The starting design is a 94-residue minibinder whose β-strands lie against a mostly helical face of a DUF7344 domain-containing protein from Halostella.

Target sequence: MSTEDRLVGDDGRPLRRGPDDRPPVALSRDVVFELLSCRRRRLALYHLVDAESPVDFDDLVSRIVDWETGSLAPPRDHERTVSTALHHRHLPRLAEAGVVRYDADAGEIHYRPSPRLEESLADQRDDDLP

Starting binder sequence: SRYRLEFVAYPESPDKFILLIFRIEIDDDGDESESVVEKVASSVEEVLELIREAIREMKEKGRPEVVNVYLSSRDPKGNYSRREVPMDWEEFLQ

Folding the sequences together gives this model.
Amino acid sequence: MSTEDRLVGDDGRPLRRGPDDRPPVALSRDVVFELLSCRRRRLALYHLVDAESPVDFDDLVSRIVDWETGSLAPPRDHERTVSTALHHRHLPRLAEAGVVRYDADAGEIHYRPSPRLEESLADQRDDDLP
Amino acid sequence: SRYRLEFVAYPESPDKFILLIFRIEIDDDGDESESVVEKVASSVEEVLELIREAIREMKEKGRPEVVNVYLSSRDPKGNYSRREVPMDWEEFLQ
């Protein structure tokens, strides 16, 4: 089932293994659709895919603020708003789906690759990001 | 456009509760955008009344399409989690 070449073959084989050689997370189409229905959650996922795991919570907040504002000076409360939404809504939902393990005490997010999610996310990236 | 409400409640101390109110607007393509407001309460009863007020005061769109209420906590390993409180919101508002 899982060989290191399955990600490049695409013969119904799983995508590449994620960081630390863990197997990818298999998600249903319905779960993927729901996870990708919110722009802020998609922005979080772009950073999780781009960065090395574990991802620092404060770095994630900063990246989303930069992407959302596109300006030199975001509103003063914007960072707190993004932080609150990530902590209480988006990271818990991603954890429920098995896409992350969120260590709130350490401020660390341990991303688990999901091939179907990443394929769908990549299709939307050009519309969401510059 | 349509909208949903998500509420997240948690105790910060024995006499202090935080209620987060997420308003989620859904455009014609099904894409969501969100805003959040924080309320402070001194009891569970006050949290419930703030939830009622928020549902009644969402006048821009009338009735929300969906209402979810969550209680947030840390699991035994210290990881953040939340669980949904099952409620019939039409009954709750009556």

All structures and binding outcomes here are predictions, with no measured affinities behind them. Binder residues Val8, Tyr10, Leu20, Phe22, Ile24 and Tyr80 cover the target's helical stretch from Thr84 to Arg89, while acidic binder side chains pair with the target's Arg40, Arg42, Arg80 and Arg89. Every substitution is in the binder, and each variant is compared with its parent, the best design up to that point.

What happens when glutamate 34 goes to proline in strand 3 and glutamate 38 to asparagine in strand 4?

Result: Binding is predicted to weaken greatly. Position 34 gives up salt bridges to target Arg40 and Arg89 and a hydrogen bond to His90, while position 38 loses target Arg80. The binder adopts a different pose, with Pro34 beside target Arg39, Glu68 and His78. Lost charge pairing and proline's poor fit in strands may both contribute.

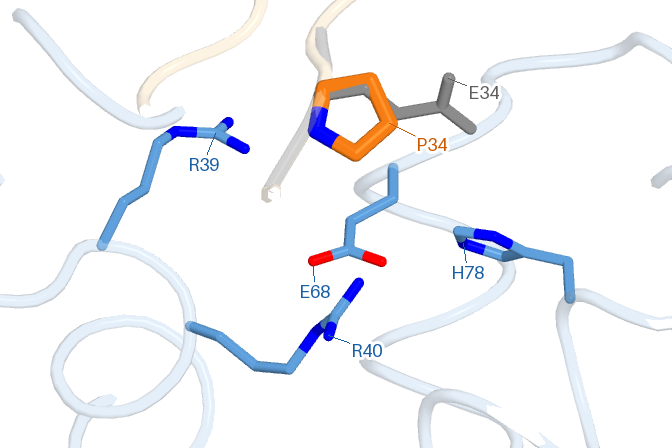
Glutamate 34 to proline near target Arg39, Arg40, Glu68 and His78, with the parent overlaid on the variant's pose, the old side chain gray, the new orange and the target blue. In every panel, a dashed line is a polar contact in that particular model; the text counts only contacts that most of the models share.

How does changing glutamate 32 to histidine, in strand 3, affect binding?

Result: It is expected to reduce affinity. Glu32 joins backbones with target Ser37, touches Cys38 and forms a salt bridge with Arg89; histidine keeps none of this. The binder's Asp31 takes over the backbone bond but loses target Arg42, suggesting that the strand adjusts at the expense of its charge pairs.

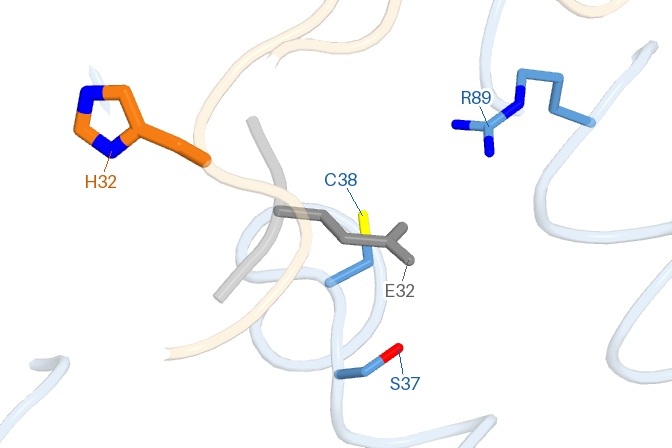
Glutamate 32 to histidine, with target Ser37, Cys38 and Arg89.

In strand 2, what follows from changing leucine 20 to glutamine and phenylalanine 22 to methionine?

Result: This variant comes out far behind in the prediction. The original pair spans target Thr84, Ala85, His88 and Arg89, whereas both replacements gather on Thr84 and the pose shifts. A more polar, flexible patch probably seats the helix less well, despite a new hydrogen bond from Gln20.

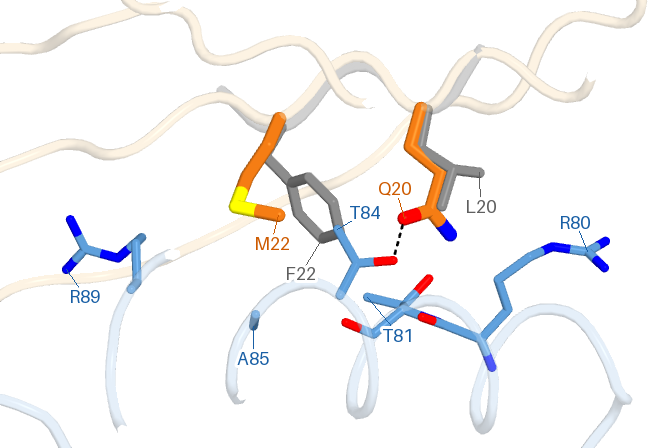
Leucine 20 to glutamine and phenylalanine 22 to methionine, with the parent overlaid, near target Thr84, Ala85 and Arg89.

What about glutamate 32 to methionine, together with arginine 82 to glutamine in strand 6?

Result: Predicted affinity falls. Both positions retain their hydrogen bonds to the target backbone, but their salt bridges to target Arg89 and Glu96 disappear. Charge appears to matter at one or both sites.

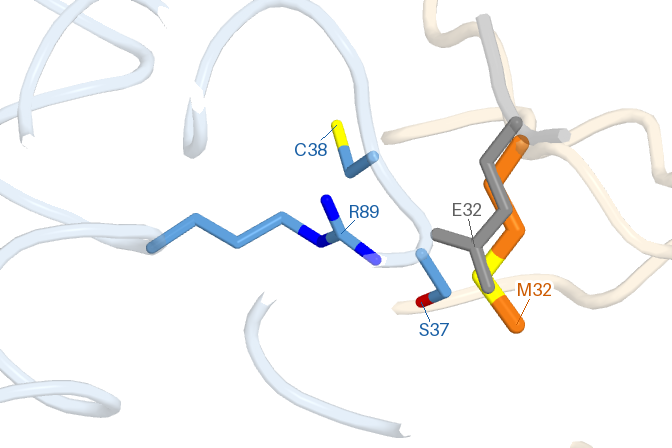
Glutamate 32 to methionine, with target Ser37, Cys38 and Arg89.

How does the binder respond to valine 36 to threonine in a loop and serine 72 to leucine in strand 5?

Result: A large loss of affinity is expected. Thr36 and Leu72 make fuller contact with target Thr81 and His88, respectively. However, binder Tyr80 loses His88, and Asp31 loses its salt bridge to target Arg42. The bulkier leucine may crowd an occupied surface, though its effect is not isolated.

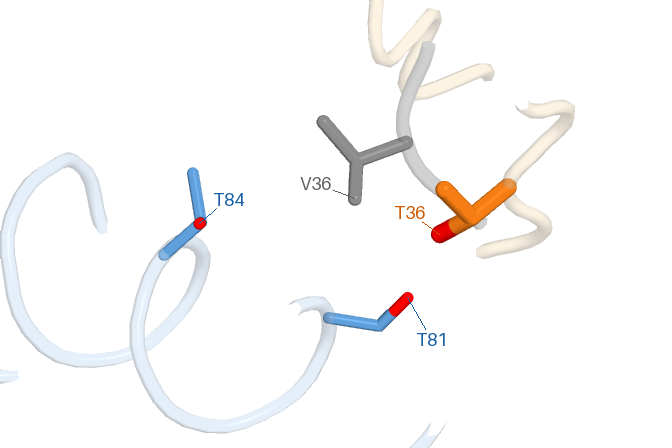
Valine 36 to threonine, with target Thr81 and Thr84.

What is the effect of glutamate 38 to isoleucine with tyrosine 80 to phenylalanine, in strands 4 and 6?

Result: The pair is predicted to weaken binding. Isoleucine cannot form the salt bridge to target Arg80. The binder's Phe80, lacking the hydroxyl, stays against target His87 and His88 but no longer reaches Tyr102. Either loss could be responsible.

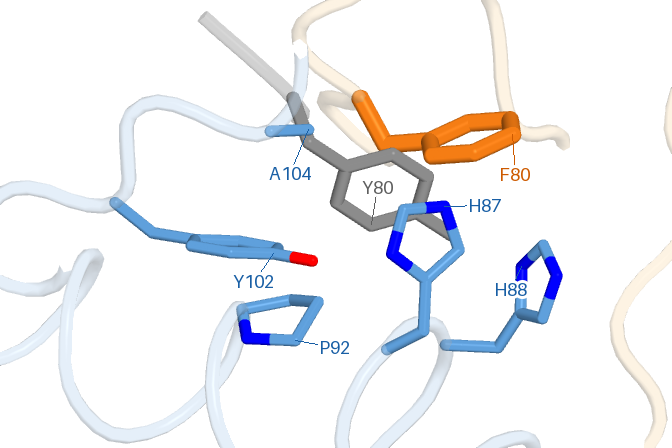
Tyrosine 80 to phenylalanine, with target His87, His88 and Tyr102.

What if arginine 4 goes to glycine in strand 1 and aspartate 31 to tryptophan in strand 3?

Result: The prediction puts this variant far behind. In the parent, Arg4 sits near the similarly charged target Arg89, and Asp31 pairs with target Arg42. The variant cannot be placed reliably, so its contacts are unknown. Glycine may loosen the strand, and tryptophan replaces a charge with considerable bulk.

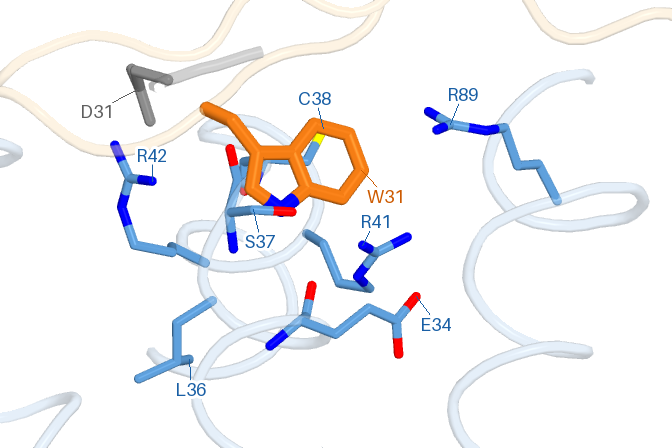
Aspartate 31 to tryptophan, overlaid on the parent's pose, near target Ser37, Cys38, Arg41 and Arg42.

How does a variant fare with tyrosine 10 to lysine, in strand 1, and tyrosine 80 to arginine?

Result: It is expected to bind less tightly. Lys10 still touches target His88, while binder Arg80 hydrogen-bonds to target His87 but leaves His88 and Tyr102. Flexible, positive side chains seem poor replacements for rings on this arginine-rich target.

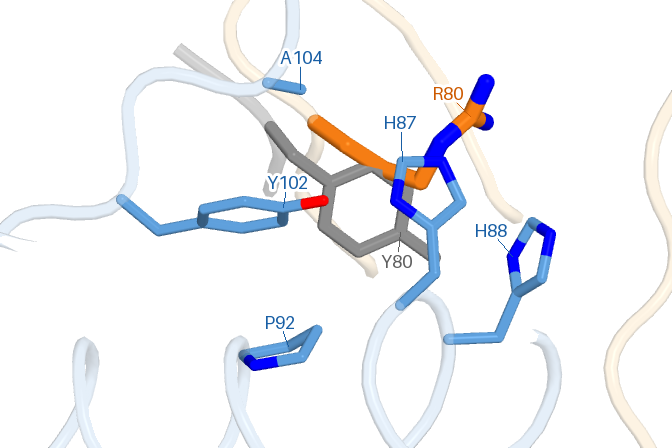
Tyrosine 80 to arginine, with target His87, His88 and Tyr102.

What comes of combining phenylalanine 22 to methionine with tyrosine 80 to threonine?

Result: Modelled binding weakens sharply. Met22 keeps target Arg89 but loses Ala85. Thr80 hydrogen-bonds to target His87 without reaching His88 or Tyr102. Removing both rings probably leaves too little of the helix covered.

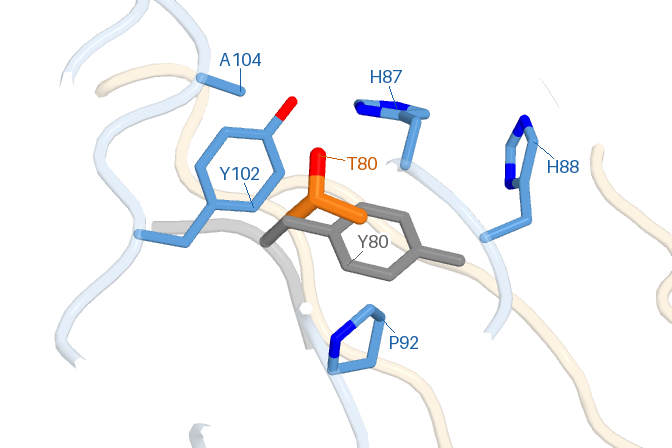
Tyrosine 80 to threonine, with target His87, His88 and Tyr102.

What happens with aspartate 29 to asparagine, in a loop, and aspartate 31 to glutamate?

Result: The pair is expected to enhance affinity, and this variant becomes the parent. Position 29, previously free of the target, now grazes its Phe33, while Glu31 preserves the salt bridge to target Arg42. Elsewhere, binder Phe22 gains target His88, and binder Arg74 and Gly78 engage target Ala104, the glycine through a backbone hydrogen bond. Glutamate's extra reach may let the sheet settle better, though neither substitution is tested alone.

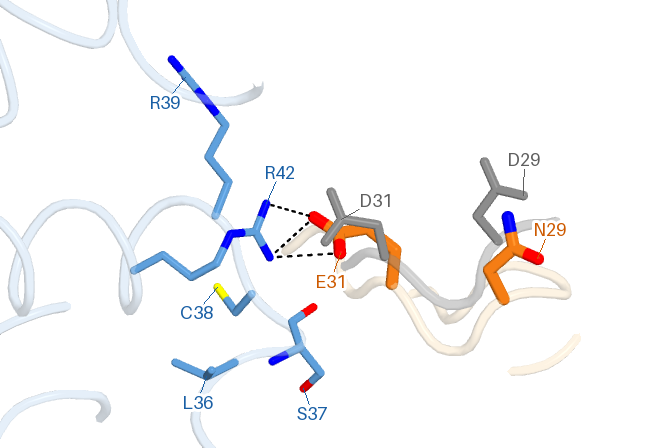
Aspartate 31 to glutamate and aspartate 29 to asparagine, with target Ser37, Arg39 and Arg42.

On this parent, what do phenylalanine 22 to histidine and tyrosine 80 to phenylalanine do?

Result: They are predicted to weaken binding severely. His22 retains target Arg89 but drops Ala85 and His88. The parent's Tyr80 lies against target His87, His88, Pro92 and Tyr102 and shares a backbone hydrogen bond with Tyr102; Phe80 only skims the first three. Simply having rings at both positions appears insufficient.

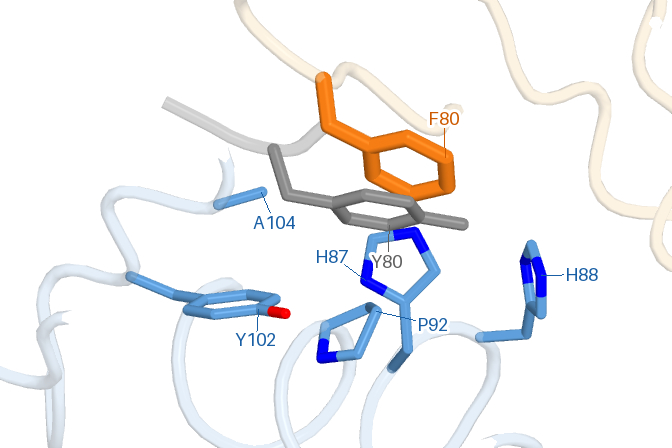
Tyrosine 80 to phenylalanine, with target His87, His88, Pro92 and Tyr102.

What does shortening leucine 20 to valine do?

Result: It comes out ahead in the prediction and is carried forward. Like leucine, valine contacts target Thr84 and His88, and binder Val36 now rests against target Thr81 and Thr84. A smaller hydrophobic residue well suited to strands may allow the helix closer.

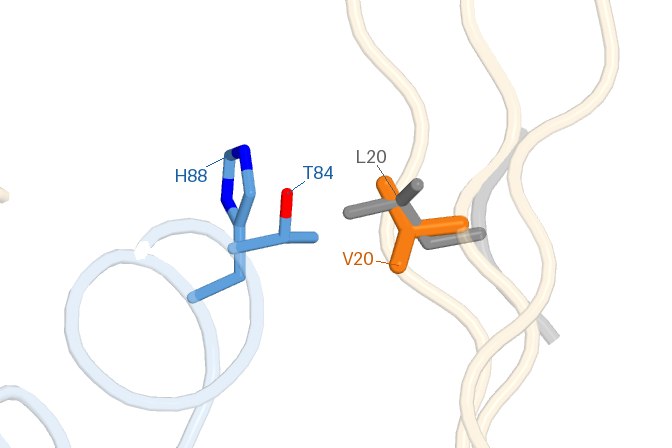
Leucine 20 to valine, with target Thr84 and His88.

In strand 6, how do glycine 78 to alanine and asparagine 79 to leucine affect binding?

Result: Lower affinity is expected. Position 78 loses its backbone hydrogen bonds to target Ala104 and Asp105. Position 79 trades a hydrogen bond to target Arg101 for a glancing contact with His88. Glycine's flexibility, asparagine's polar amide or both probably help the binder follow this edge of the target.

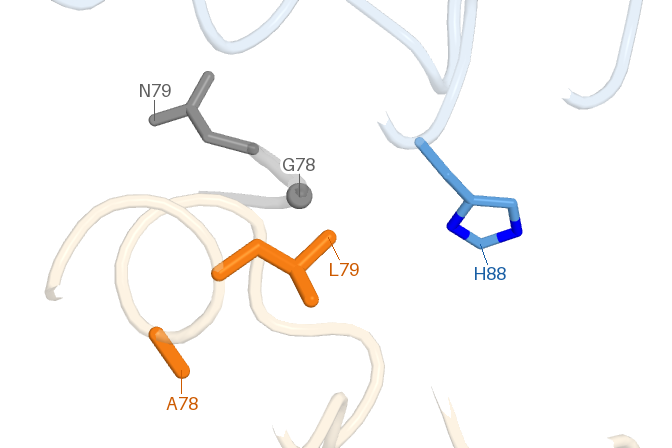
Glycine 78 to alanine and asparagine 79 to leucine, with the parent overlaid, near target His88.

What about tyrosine 10 to lysine alongside phenylalanine 22 to tyrosine?

Result: Predicted affinity drops steeply. This time Lys10 leaves target His88. Tyr22 keeps the ring's contacts and adds a hydrogen bond to the backbone of target Thr84, but binder Glu34 and Val36 lose close contact with target His90 and Thr84, respectively. The added bond apparently cannot offset the disturbed fit.

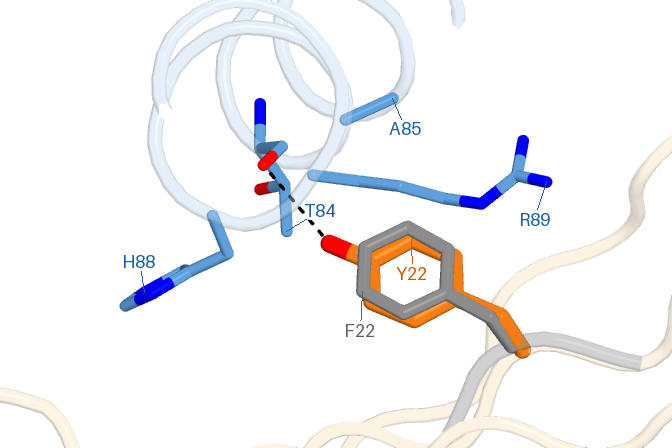
Phenylalanine 22 to tyrosine, with target Thr84, Ala85, His88 and Arg89.

What follows from arginine 23 to proline in strand 2 and valine 66 to serine in strand 5?

Result: Together they are predicted to strengthen binding, and both are kept. Neither position makes lasting contact with the target, before or after. Binder Phe22 gains target Thr84 and binder Glu34 gains target Ala85, while binder Glu32 loses some contact with target Ser37 and Cys38. The effect is presumably indirect, and the contacts do not clearly explain it.

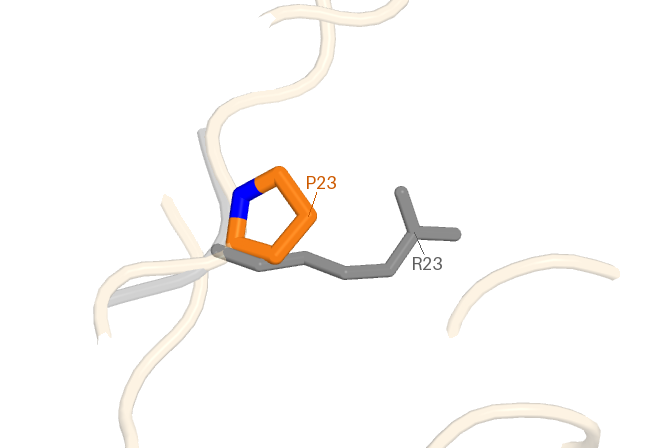
Arginine 23 to proline, with no target residue near enough to be shown.

How does isoleucine 24 to aspartate, in strand 2, compare with its parent?

Result: It falls far behind in the prediction. Ile24 lies against target Arg89, and although aspartate could in principle pair with that arginine, no dependable pose emerges. This position probably needs a hydrophobic surface for the arginine to rest on, and aspartate also suits strands poorly.

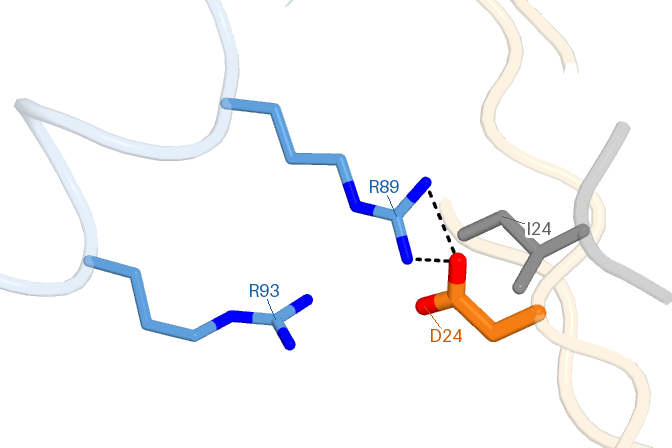
Isoleucine 24 to aspartate, with target Arg89 and Arg93.

What happens with isoleucine 18 to valine in strand 2 and arginine 74 to isoleucine in strand 5?

Result: Expected affinity is essentially unchanged, and the parent stays. Position 18 remains off the interface. Ile74 gives up the salt bridge to target Asp105 and only brushes it and Ala104, suggesting that this charge pair contributes little.

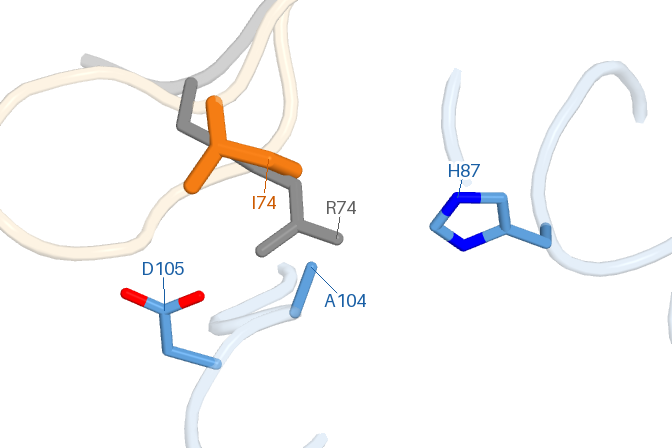
Arginine 74 to isoleucine, with target His87, Ala104 and Asp105.

The best design overall carries leucine 20 to valine, arginine 23 to proline, aspartate 29 to asparagine, aspartate 31 to glutamate and valine 66 to serine. It comes out far ahead of the start in the prediction, with a confidently modelled interface.

Final binder sequence: SRYRLEFVAYPESPDKFILVIFPIEIDDNGEESESVVEKVASSVEEVLELIREAIREMKEKGRPESVNVYLSSRDPKGNYSRREVPMDWEEFLQ

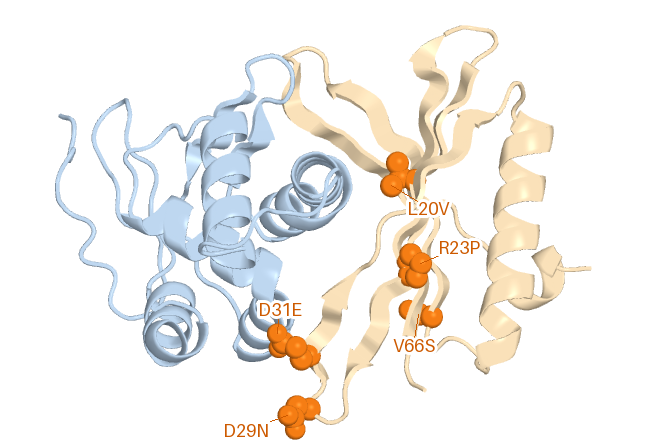
The final complex, with the target pale blue, the binder pale orange and side chains that differ from the start as orange spheres.

Against this target, the predictions favor a hydrophobic sheet covering its helical stretch from Thr84 to Arg89. On the binder, that means aromatic Tyr10, Phe22 and Tyr80 beside aliphatic Val8, Val20, Ile24 and Val36. Around this patch, they favor binder glutamates at 31, 32, 34 and 38 to meet the target's arginines, and Arg82 opposite target Glu96. Binder Gly78, Asn79 and Tyr80 add hydrogen bonds along target Arg101 to Asp105.

The predictions disfavor removing those acidic charges, putting polar residues in the hydrophobic patch, replacing its rings even with close relatives, and possibly crowding target His88. Most of these preferences rest on paired substitutions; the most direct evidence supports valine at binder position 20, a hydrophobic side chain at 24 and glutamate at 32.